Designing a nanobody against janus-B

The target is the sex-regulated protein janus-B from the obscura group of fruit flies, possibly just one domain of it. Its site centres on a helix that presents acidic Asp70 and Asp71, aromatic Tyr73 and Tyr74, and then Val77, Arg78 and Glu81. A nearby loop contributes Lys111, Thr112, Phe113 and Gly114. All structures and binding outcomes here come from computed models, with nothing measured.

Target sequence: MKILNYFSSIGQCAKPILRTYTSPAADLLKLPRVDIKEGKLRYLLLSVYIHGETKHARTVVRGWNTDSHDDIYYKNVRAMEKLGLCTKCLGGGKMDNDESARKIKIHGSCKTFGAANHHKTKEILLSSSKYKNFNITVKK

Starting nanobody: QVQLVESGGGLVQAEGSLRLSCLVSGDTFSSAVLGWYRQAPGKQREFVARIFSKGKTYYADSVRGRFTISKDNSKKTLYLQMGSLQPEDTAVYYCRLEHRIDYWGQGTQVTVSS

Co-folded model of the target and the binder:
């Protein structure tokens, strides 16, 4: 299986992929809106888009237990750039994700990028099938 | 206000080397995420390399092993050492500073002749 170079429209990110290819637009639509672990974690709110085309950005929530928000940014940006997608960090914070109690507490901030809009994060979590029935609270 | 000024671009032969510099004003340099991007004529801007505030680096697959990103906090300068240059590396190279606000430089041209 071998696919030629592909370019999206002018002003957007395009990456030649010599082995297999999906379009950046298709990959953007396939991104999970939420990918977080259970327990006490750090999280980032990320805007993912095709370079130069922020009007169709997809906002996603990513997080796990780590000592630094930079780890979360690094892993996710690397994954997105491999797909030909840009990432802008919209801030971060912390979560206490107790899946057995179906409760999430969202709070805090990210040192590098500041506090995310935690109410937007709650909205995204509640839109997902896994977390739609959780009691999700935002602390300042 | 943060300003980023790239330098070190130019014309170089294939297999040659260049070092790009990006001088950054302001106080956020050491705590920011810094990166290089490039844009070839008729193509979209693409990621090249990134360095996090504590020094971890990340590279696009197309440049891994050939390019090295580094920084000097005391000089507030970001570097891109480019080796084994090929004609497809021809582009305008931009530095980016990410903190609470993103800043971009105006770019420096790199042209690799065959």
């Amino acid at each position: 299986m071998k696919i030629l170079n592909y370019f999206s429209s002018i002003g957007q990110c395009a990456k030649p992929i010599l082995r297999t290819y999906t379009s950046p637009a298709a990959d953007l639509l396939k991104l999970p809106r939420v990918d977080i672990k259970e327990g006490k974690l750090r999280y980032l709110l990320l805007s993912v888009y095709i370079h130069g085309e922020t009007k169709h950005a997809r906002t996603v929530v990513r997080g796990w237990n780590t000592d630094s928000h930079d780890d979360i940014y690094y892993k996710n940006v690397r994954a997105m750039e491999k797909l030909g997608l840009c990432t802008k960090c919209l801030g971060g914070g912390k979560m206490d994700n107790d899946e057995s109690a179906r409760k999430i507490k969202i709070h805090g901030s990210c040192k590098t990028f500041g506090a995310a809009n935690h109410h937007k994060t709650k909205e995204i979590l509640l839109s997902s099938s896994k977390y739609k029935n959780f009691n999700i609270t935002v602390k300042k | 206000q943060v300003q980023l000024v790239e330098s070190g671009g130019g014309l170089v032969q294939a297999e040659g080397s260049l070092r790009l510099s990006c001088l950054v004003s302001g106080d956020t340099f050491s705590s920011a995420v810094l990166g290089w991007y490039r844009q070839a004529p008729g193509k979209q801007r693409e990621f090249v390399a990134r360095i996090f505030s504590k020094g971890k680096t990340y590279y696009a697959d197309s440049v891994r092993g050939r390019f090295t990103i580094s920084k000097d906090n005391s000089k507030k300068t970001l570097y891109l050492q480019m080796g084994s240059l090929q004609p497809e590396d021809t582009a305008v190279y931009y530095c980016r500073l990410e903190h609470r606000i993103d800043y971009w430089g105006q770019g420096t041209q790199v042209t690799v002749s065959s």

Residues are numbered sequentially along each chain, with no antibody scheme. The starting binder meets the helix mainly through CDR2 residues Arg50, Phe52, Lys56 and Tyr58, while Glu98 in CDR3 hydrogen-bonds to the target's Tyr73. Every substitution is made in the binder, and each round is compared with the parent sequence, meaning the best design so far.

The first round tries Phe52Ile. The binder's Phe52 lies against the target's Asp70, Tyr73 and Tyr74. Compared with the parent sequence, the substitution is predicted to produce looser binding, and it is dropped. The variant has no reliable modelled pose, so its contacts are unknown. A smaller, branched side chain probably cannot replace a flat ring beside two tyrosines.

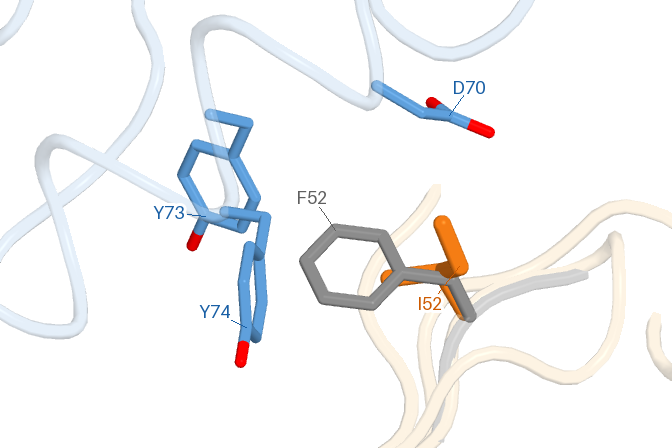
Phe52Ile laid onto the earlier pose near Asp70, Tyr73 and Tyr74, with the old side chain gray, the new one orange and target residues blue. Only one of the repeated predictions is pictured each time, with dashes for its possible hydrogen bonds; some don't hold up in repeat predictions, and the text doesn't count them.

Round two makes Tyr58His, replacing a ring that touches the target's Tyr74 and Arg78. The models suggest the binder may well bind more avidly, and this becomes the parent sequence. Histidine keeps both partners, so the contacts do not explain the gain. A smaller polar ring may simply sit more comfortably here.

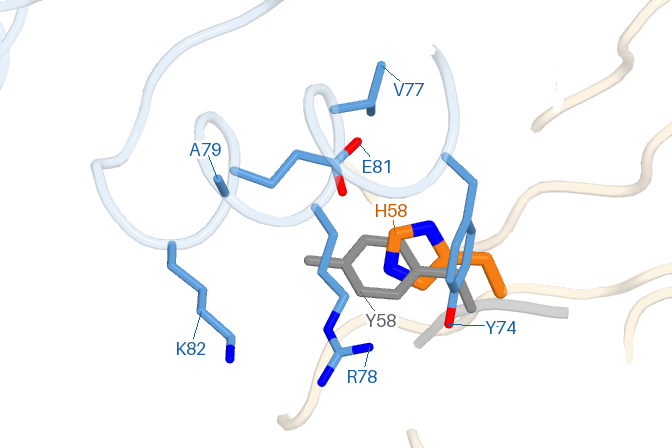
Tyr58His beside target residues including Tyr74, Arg78 and Glu81.

Round three tests His99Tyr in CDR3, where the histidine only grazes the target's Thr112 and Phe113. When it is introduced, predicted binding is left essentially unchanged, and the parent sequence stays. Tyr99 settles against Thr112 and the pose shifts. Binder Ser31 and Ser53 gain hydrogen bonds to Thr112 and Asp70 respectively, while Tyr37 and Arg96 lose hold of the target's His51 and Thr87. The gains and losses appear to cancel.

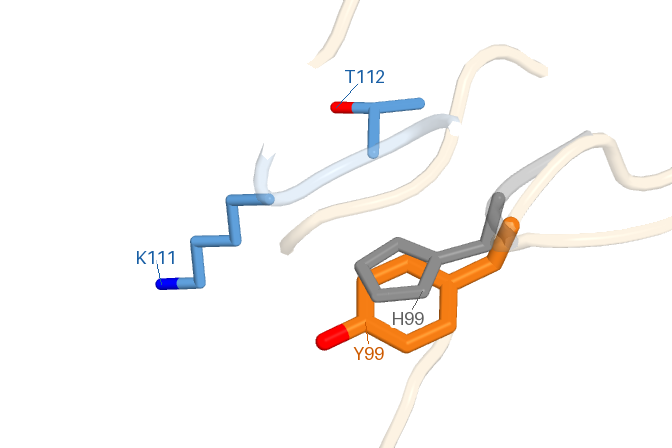
His99Tyr near Lys111 and Thr112, with the old binder laid onto the new pose.

Round four evaluates His99Phe at the same lightly engaged position. This binder is predicted to bind more weakly than the parent sequence and is set aside. Phenylalanine also reaches Thr112, and binder Tyr37 again loses the target's His51, but the extra hydrogen bonds seen with tyrosine do not appear. A ring alone seems insufficient, and tyrosine's hydroxyl may matter.

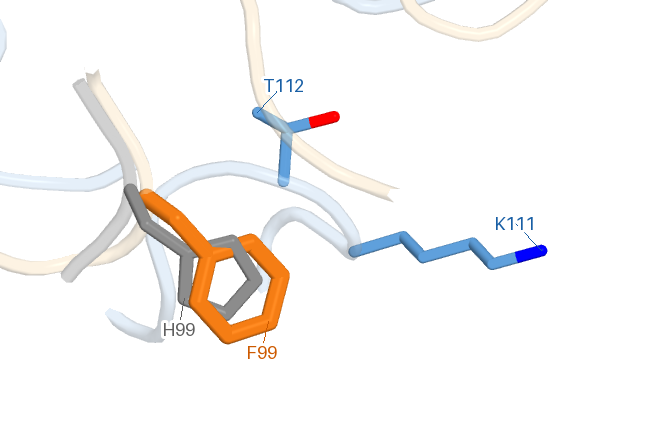
His99Phe beside the target's Lys111 and Thr112.

Round five combines Lys56Gly/His58Tyr. Both old residues touch the target's Tyr74, and His58 also meets Arg78. The pair produces much looser predicted binding and is discarded. No dependable pose emerges. Since the starting design forms an interface with Tyr58, suspicion falls mainly on glycine, which removes the side chain beside Tyr74 and may make CDR2 more flexible.

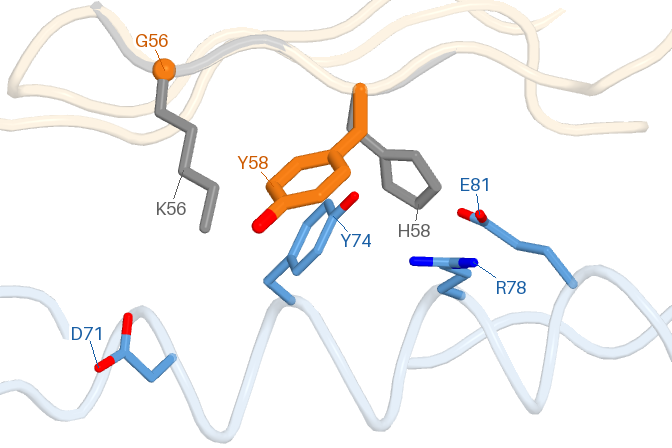
Lys56Gly/His58Tyr laid onto the earlier pose near Asp71, Tyr74, Arg78 and Glu81.

Round six makes Arg100Leu, where the arginine brushes the target loop from Thr112 to Ala115. With leucine, the binder is expected to bind less avidly, so Arg100 stays. Leu100 does rest against Phe113, but this hydrophobic contact apparently fails to make up for a long polar side chain that can follow the loop.

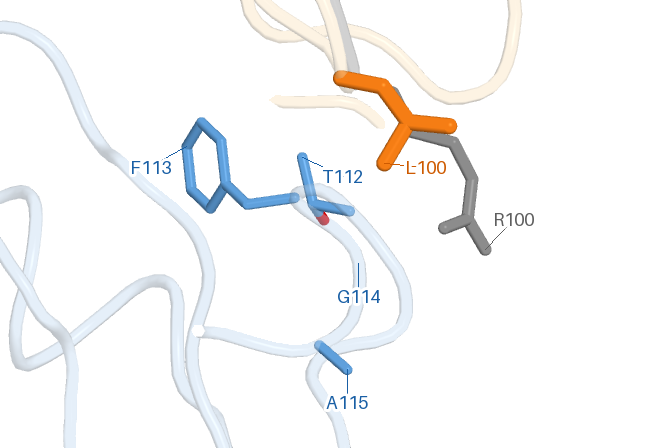
Arg100Leu beside Thr112, Phe113, Gly114 and Ala115.

Round seven tries Phe52Tyr, adding a hydroxyl to the ring that meets the target's Asp70, Tyr73 and Tyr74. When it enters the parent sequence, predicted binding is greatly weakened, and phenylalanine is retained. The variant cannot be placed with confidence. There may be no room for the hydroxyl, or it may be buried without a hydrogen-bonding partner.

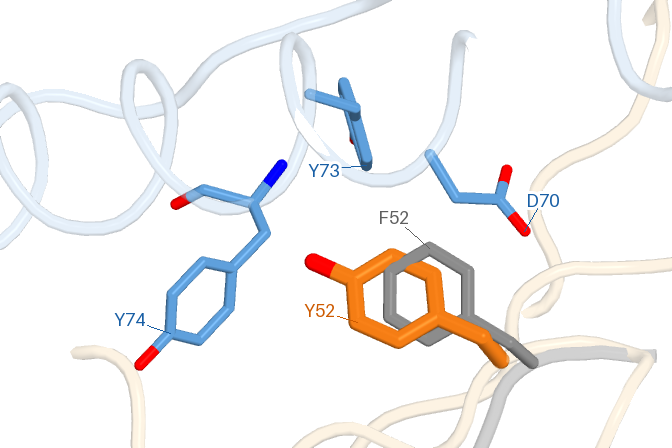
Phe52Tyr beside the target's Asp70, Tyr73 and Tyr74.

Round eight evaluates Phe52Arg/His99Leu, changing both the ring on the target helix and the histidine that skims Thr112 and Phe113. This binder is computed to bind more weakly and is not kept. In a shifted pose, Arg52 retains only Tyr74 and sits near the like charge of the target's Arg78, while Leu99 makes just glancing contact with Lys88 and Cys89. Binder Lys56 and His58 both leave Tyr74, though Arg96 and Asp102 find the target's Tyr49. Repulsion and the lost ring are plausible causes, but the two substitutions cannot be separated.

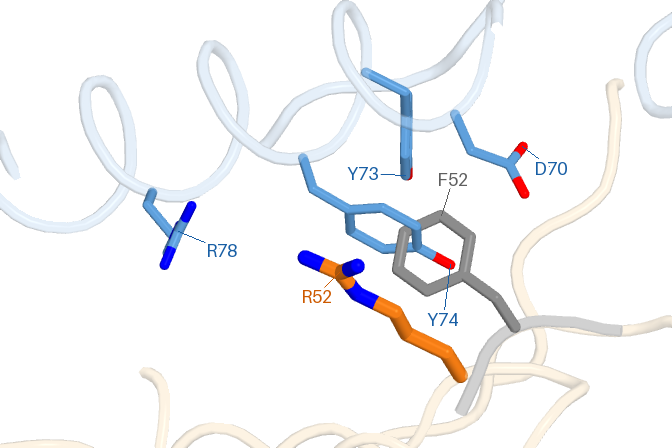
Phe52Arg near the target's Asp70, Tyr73, Tyr74 and Arg78.

Round nine pairs Arg50Tyr/His99Tyr. Arg50 touches the target's Val77 and forms a salt bridge with Glu81, while His99 is still at the fringe of the loop. The predicted result is looser binding, and the parent sequence stands. Tyr50 keeps Val77 but cannot form the salt bridge, and Tyr99 again meets Thr112. Because His99Tyr alone is about neutral, the cost probably comes from replacing Arg50.

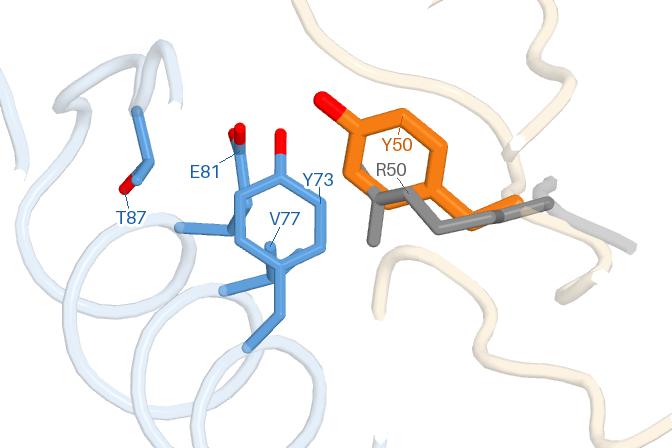
Arg50Tyr among the target's Tyr73, Val77, Glu81 and Thr87.

Round ten tests Ser53Thr/His99Tyr. Ser53 has no consistent target contact, and His99 lightly touches Thr112 and Phe113. With this pair, the models suggest far more avid binding, and both substitutions enter the parent sequence. Thr53 nestles against the target's Asp70 and hydrogen-bonds to it through both backbone and side chain, while Tyr99 rests on Thr112. The pose shifts, bringing binder Ser31 to Lys111 and Thr112 and binder Val33 to Tyr73. In exchange, Tyr37 leaves His51, Arg50 eases off Val77 and His58 leaves Tyr74.

As His99Tyr alone changes little, Thr53 appears to make the difference, though it may need Tyr99 alongside it. Threonine keeps serine's hydroxyl and adds a methyl group, which could steady it against Asp70.

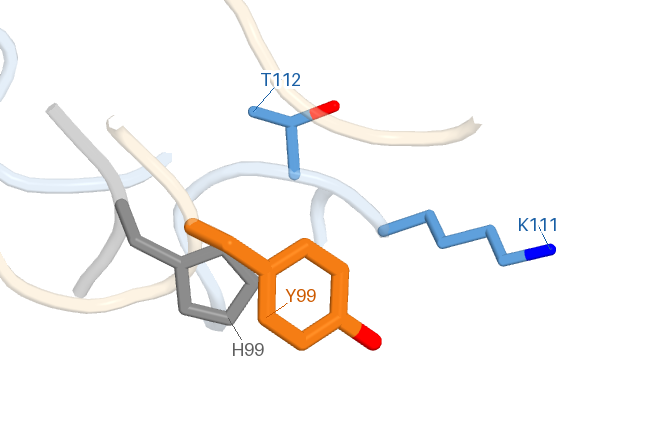
His99Tyr beside the target's Lys111 and Thr112.

Round eleven combines Arg50Gly/Phe52Tyr. Arg50 now only brushes the target's Val77, whereas Phe52 contacts Asp70, Tyr73, Tyr74 and Val77. When the pair is introduced, predicted binding is sharply weakened, and neither is kept. No trustworthy pose is found. Phe52Tyr alone has a similar effect in round seven, so this says little about glycine at position 50.

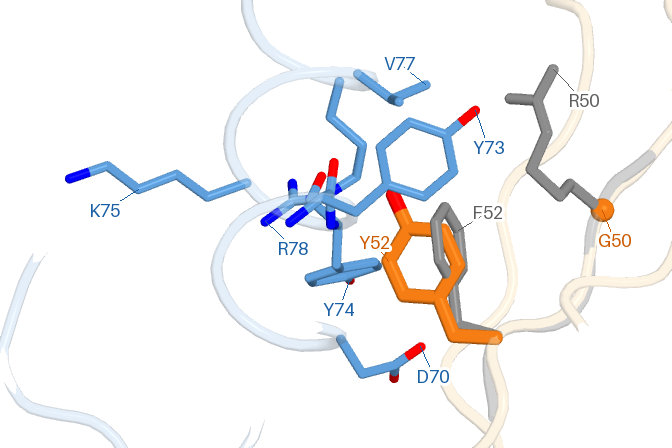
Arg50Gly/Phe52Tyr laid onto the earlier pose near Asp70, Tyr73, Tyr74 and Val77.

Round twelve evaluates Ser31Asp/His58Tyr. Ser31 touches the target's Lys111 and hydrogen-bonds to Thr112 through its backbone, while His58 now lies against Arg78 and Glu81. This binder is predicted to bind more weakly and is dropped. Asp31 keeps its contacts and adds a salt bridge with Lys111, and Tyr58 keeps both partners, so the contacts offer no explanation. The result agrees with the earlier preference for His58, but Asp31 could also contribute.

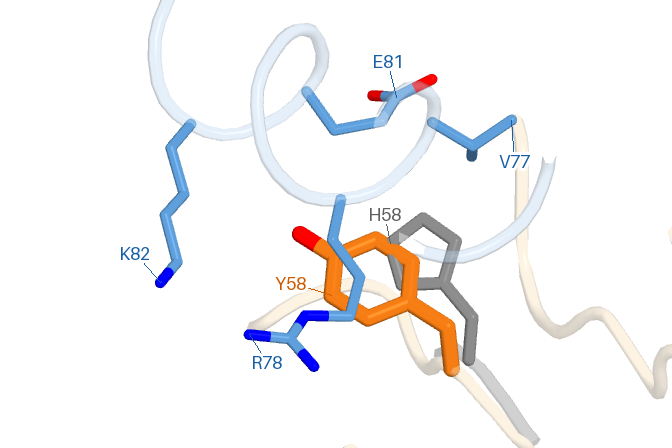
His58Tyr beside the target's Val77, Arg78, Glu81 and Lys82.

Round thirteen makes Tyr99Ser, replacing the ring that rests on the target's Thr112. Compared with the parent sequence, it produces far looser predicted binding, so Tyr99 stays. Serine hardly reaches Thr112 or Phe113. Binder Ser31 also loses Lys111 and Thr112, and binder Lys54 loses its backbone hydrogen bond to Asp70. A hydroxyl without the ring seems insufficient, and tyrosine probably braces the wider pose.

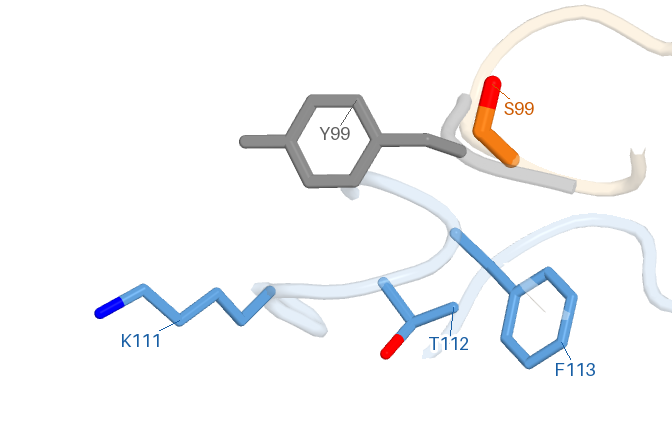
Tyr99Ser near the target's Lys111, Thr112 and Phe113.

Round fourteen tries Phe52Trp, enlarging the ring that contacts the target's Asp70, Tyr73, Tyr74 and Val77. With tryptophan, the binder is expected to bind much less avidly, and the substitution is discarded. Trp52 keeps all but Val77, yet the pose shifts. Binder Thr53 loses its backbone hydrogen bond and close fit with Asp70, Ser31 leaves Lys111, and Arg64 approaches the like-charged target Arg78. The extra bulk likely pushes neighbouring contacts out of place.

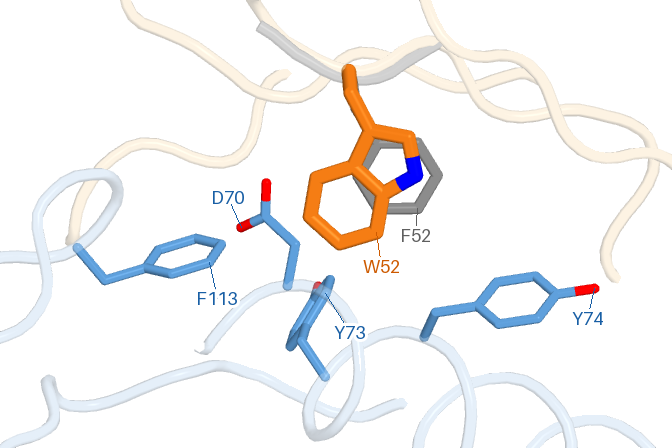
Phe52Trp near Asp70, Tyr73, Tyr74 and Phe113, with the old binder laid onto the new pose.

Round fifteen tests Lys56Arg, where the lysine lies against the target's Tyr74. When it is introduced, predicted binding is improved, and the substitution is carried forward. Arg56 keeps Tyr74 and forms salt bridges with both Asp70 and Asp71, although binder Thr53 sits less snugly on Asp70. Arginine's broad guanidinium group can engage two carboxylates at once, which probably explains the gain.

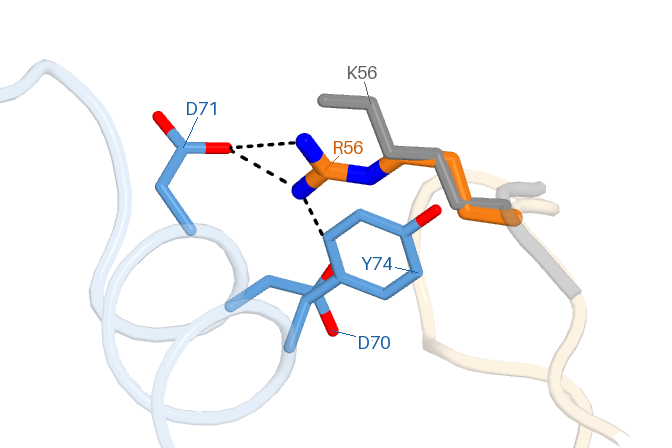
Lys56Arg beside the target's Asp70, Asp71 and Tyr74.

The best design overall carries Ser53Thr/Lys56Arg/Tyr58His/His99Tyr. Its interface is modelled with confidence, and it is predicted to bind far better than the starting nanobody.

Final nanobody: QVQLVESGGGLVQAEGSLRLSCLVSGDTFSSAVLGWYRQAPGKQREFVARIFTKGRTHYADSVRGRFTISKDNSKKTLYLQMGSLQPEDTAVYYCRLEYRIDYWGQGTQVTVSS

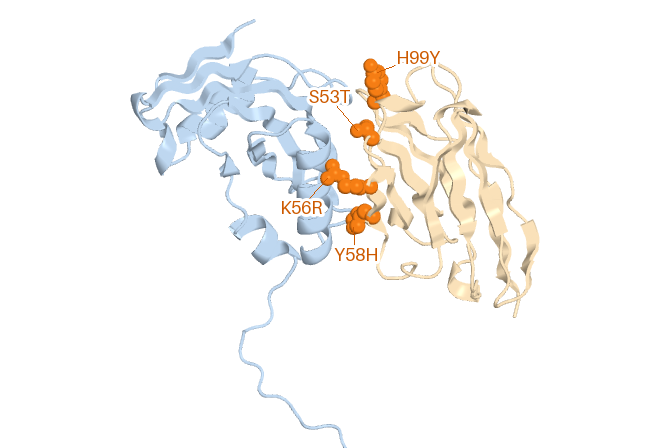
The whole final complex, with the target pale blue, the binder pale orange and side chains that differ from the start as orange spheres.

The predictions favor a binder that holds both the helix and the loop. At the target's Asp70 and Asp71, they favor hydrogen-bond donors and positive charge, supplied by binder Thr53, Lys54 and Arg56. Against Tyr73, Tyr74 and Val77, they favor phenylalanine at position 52, with Val33 and Glu98 also engaging Tyr73. Beside Arg78 and Glu81, the compact ring of His58 is preferred to tyrosine. Along the loop from Lys111 to Gly114, they favor tyrosine at 99 and arginine at 100, with Ser31 and Arg100 making backbone hydrogen bonds to Thr112.

The models argue against any tested replacement of Phe52, against serine or phenylalanine at 99 and against leucine at 100. Less directly, they discourage glycine at 56, tyrosine at 50 and a positive charge close to the target's Arg78.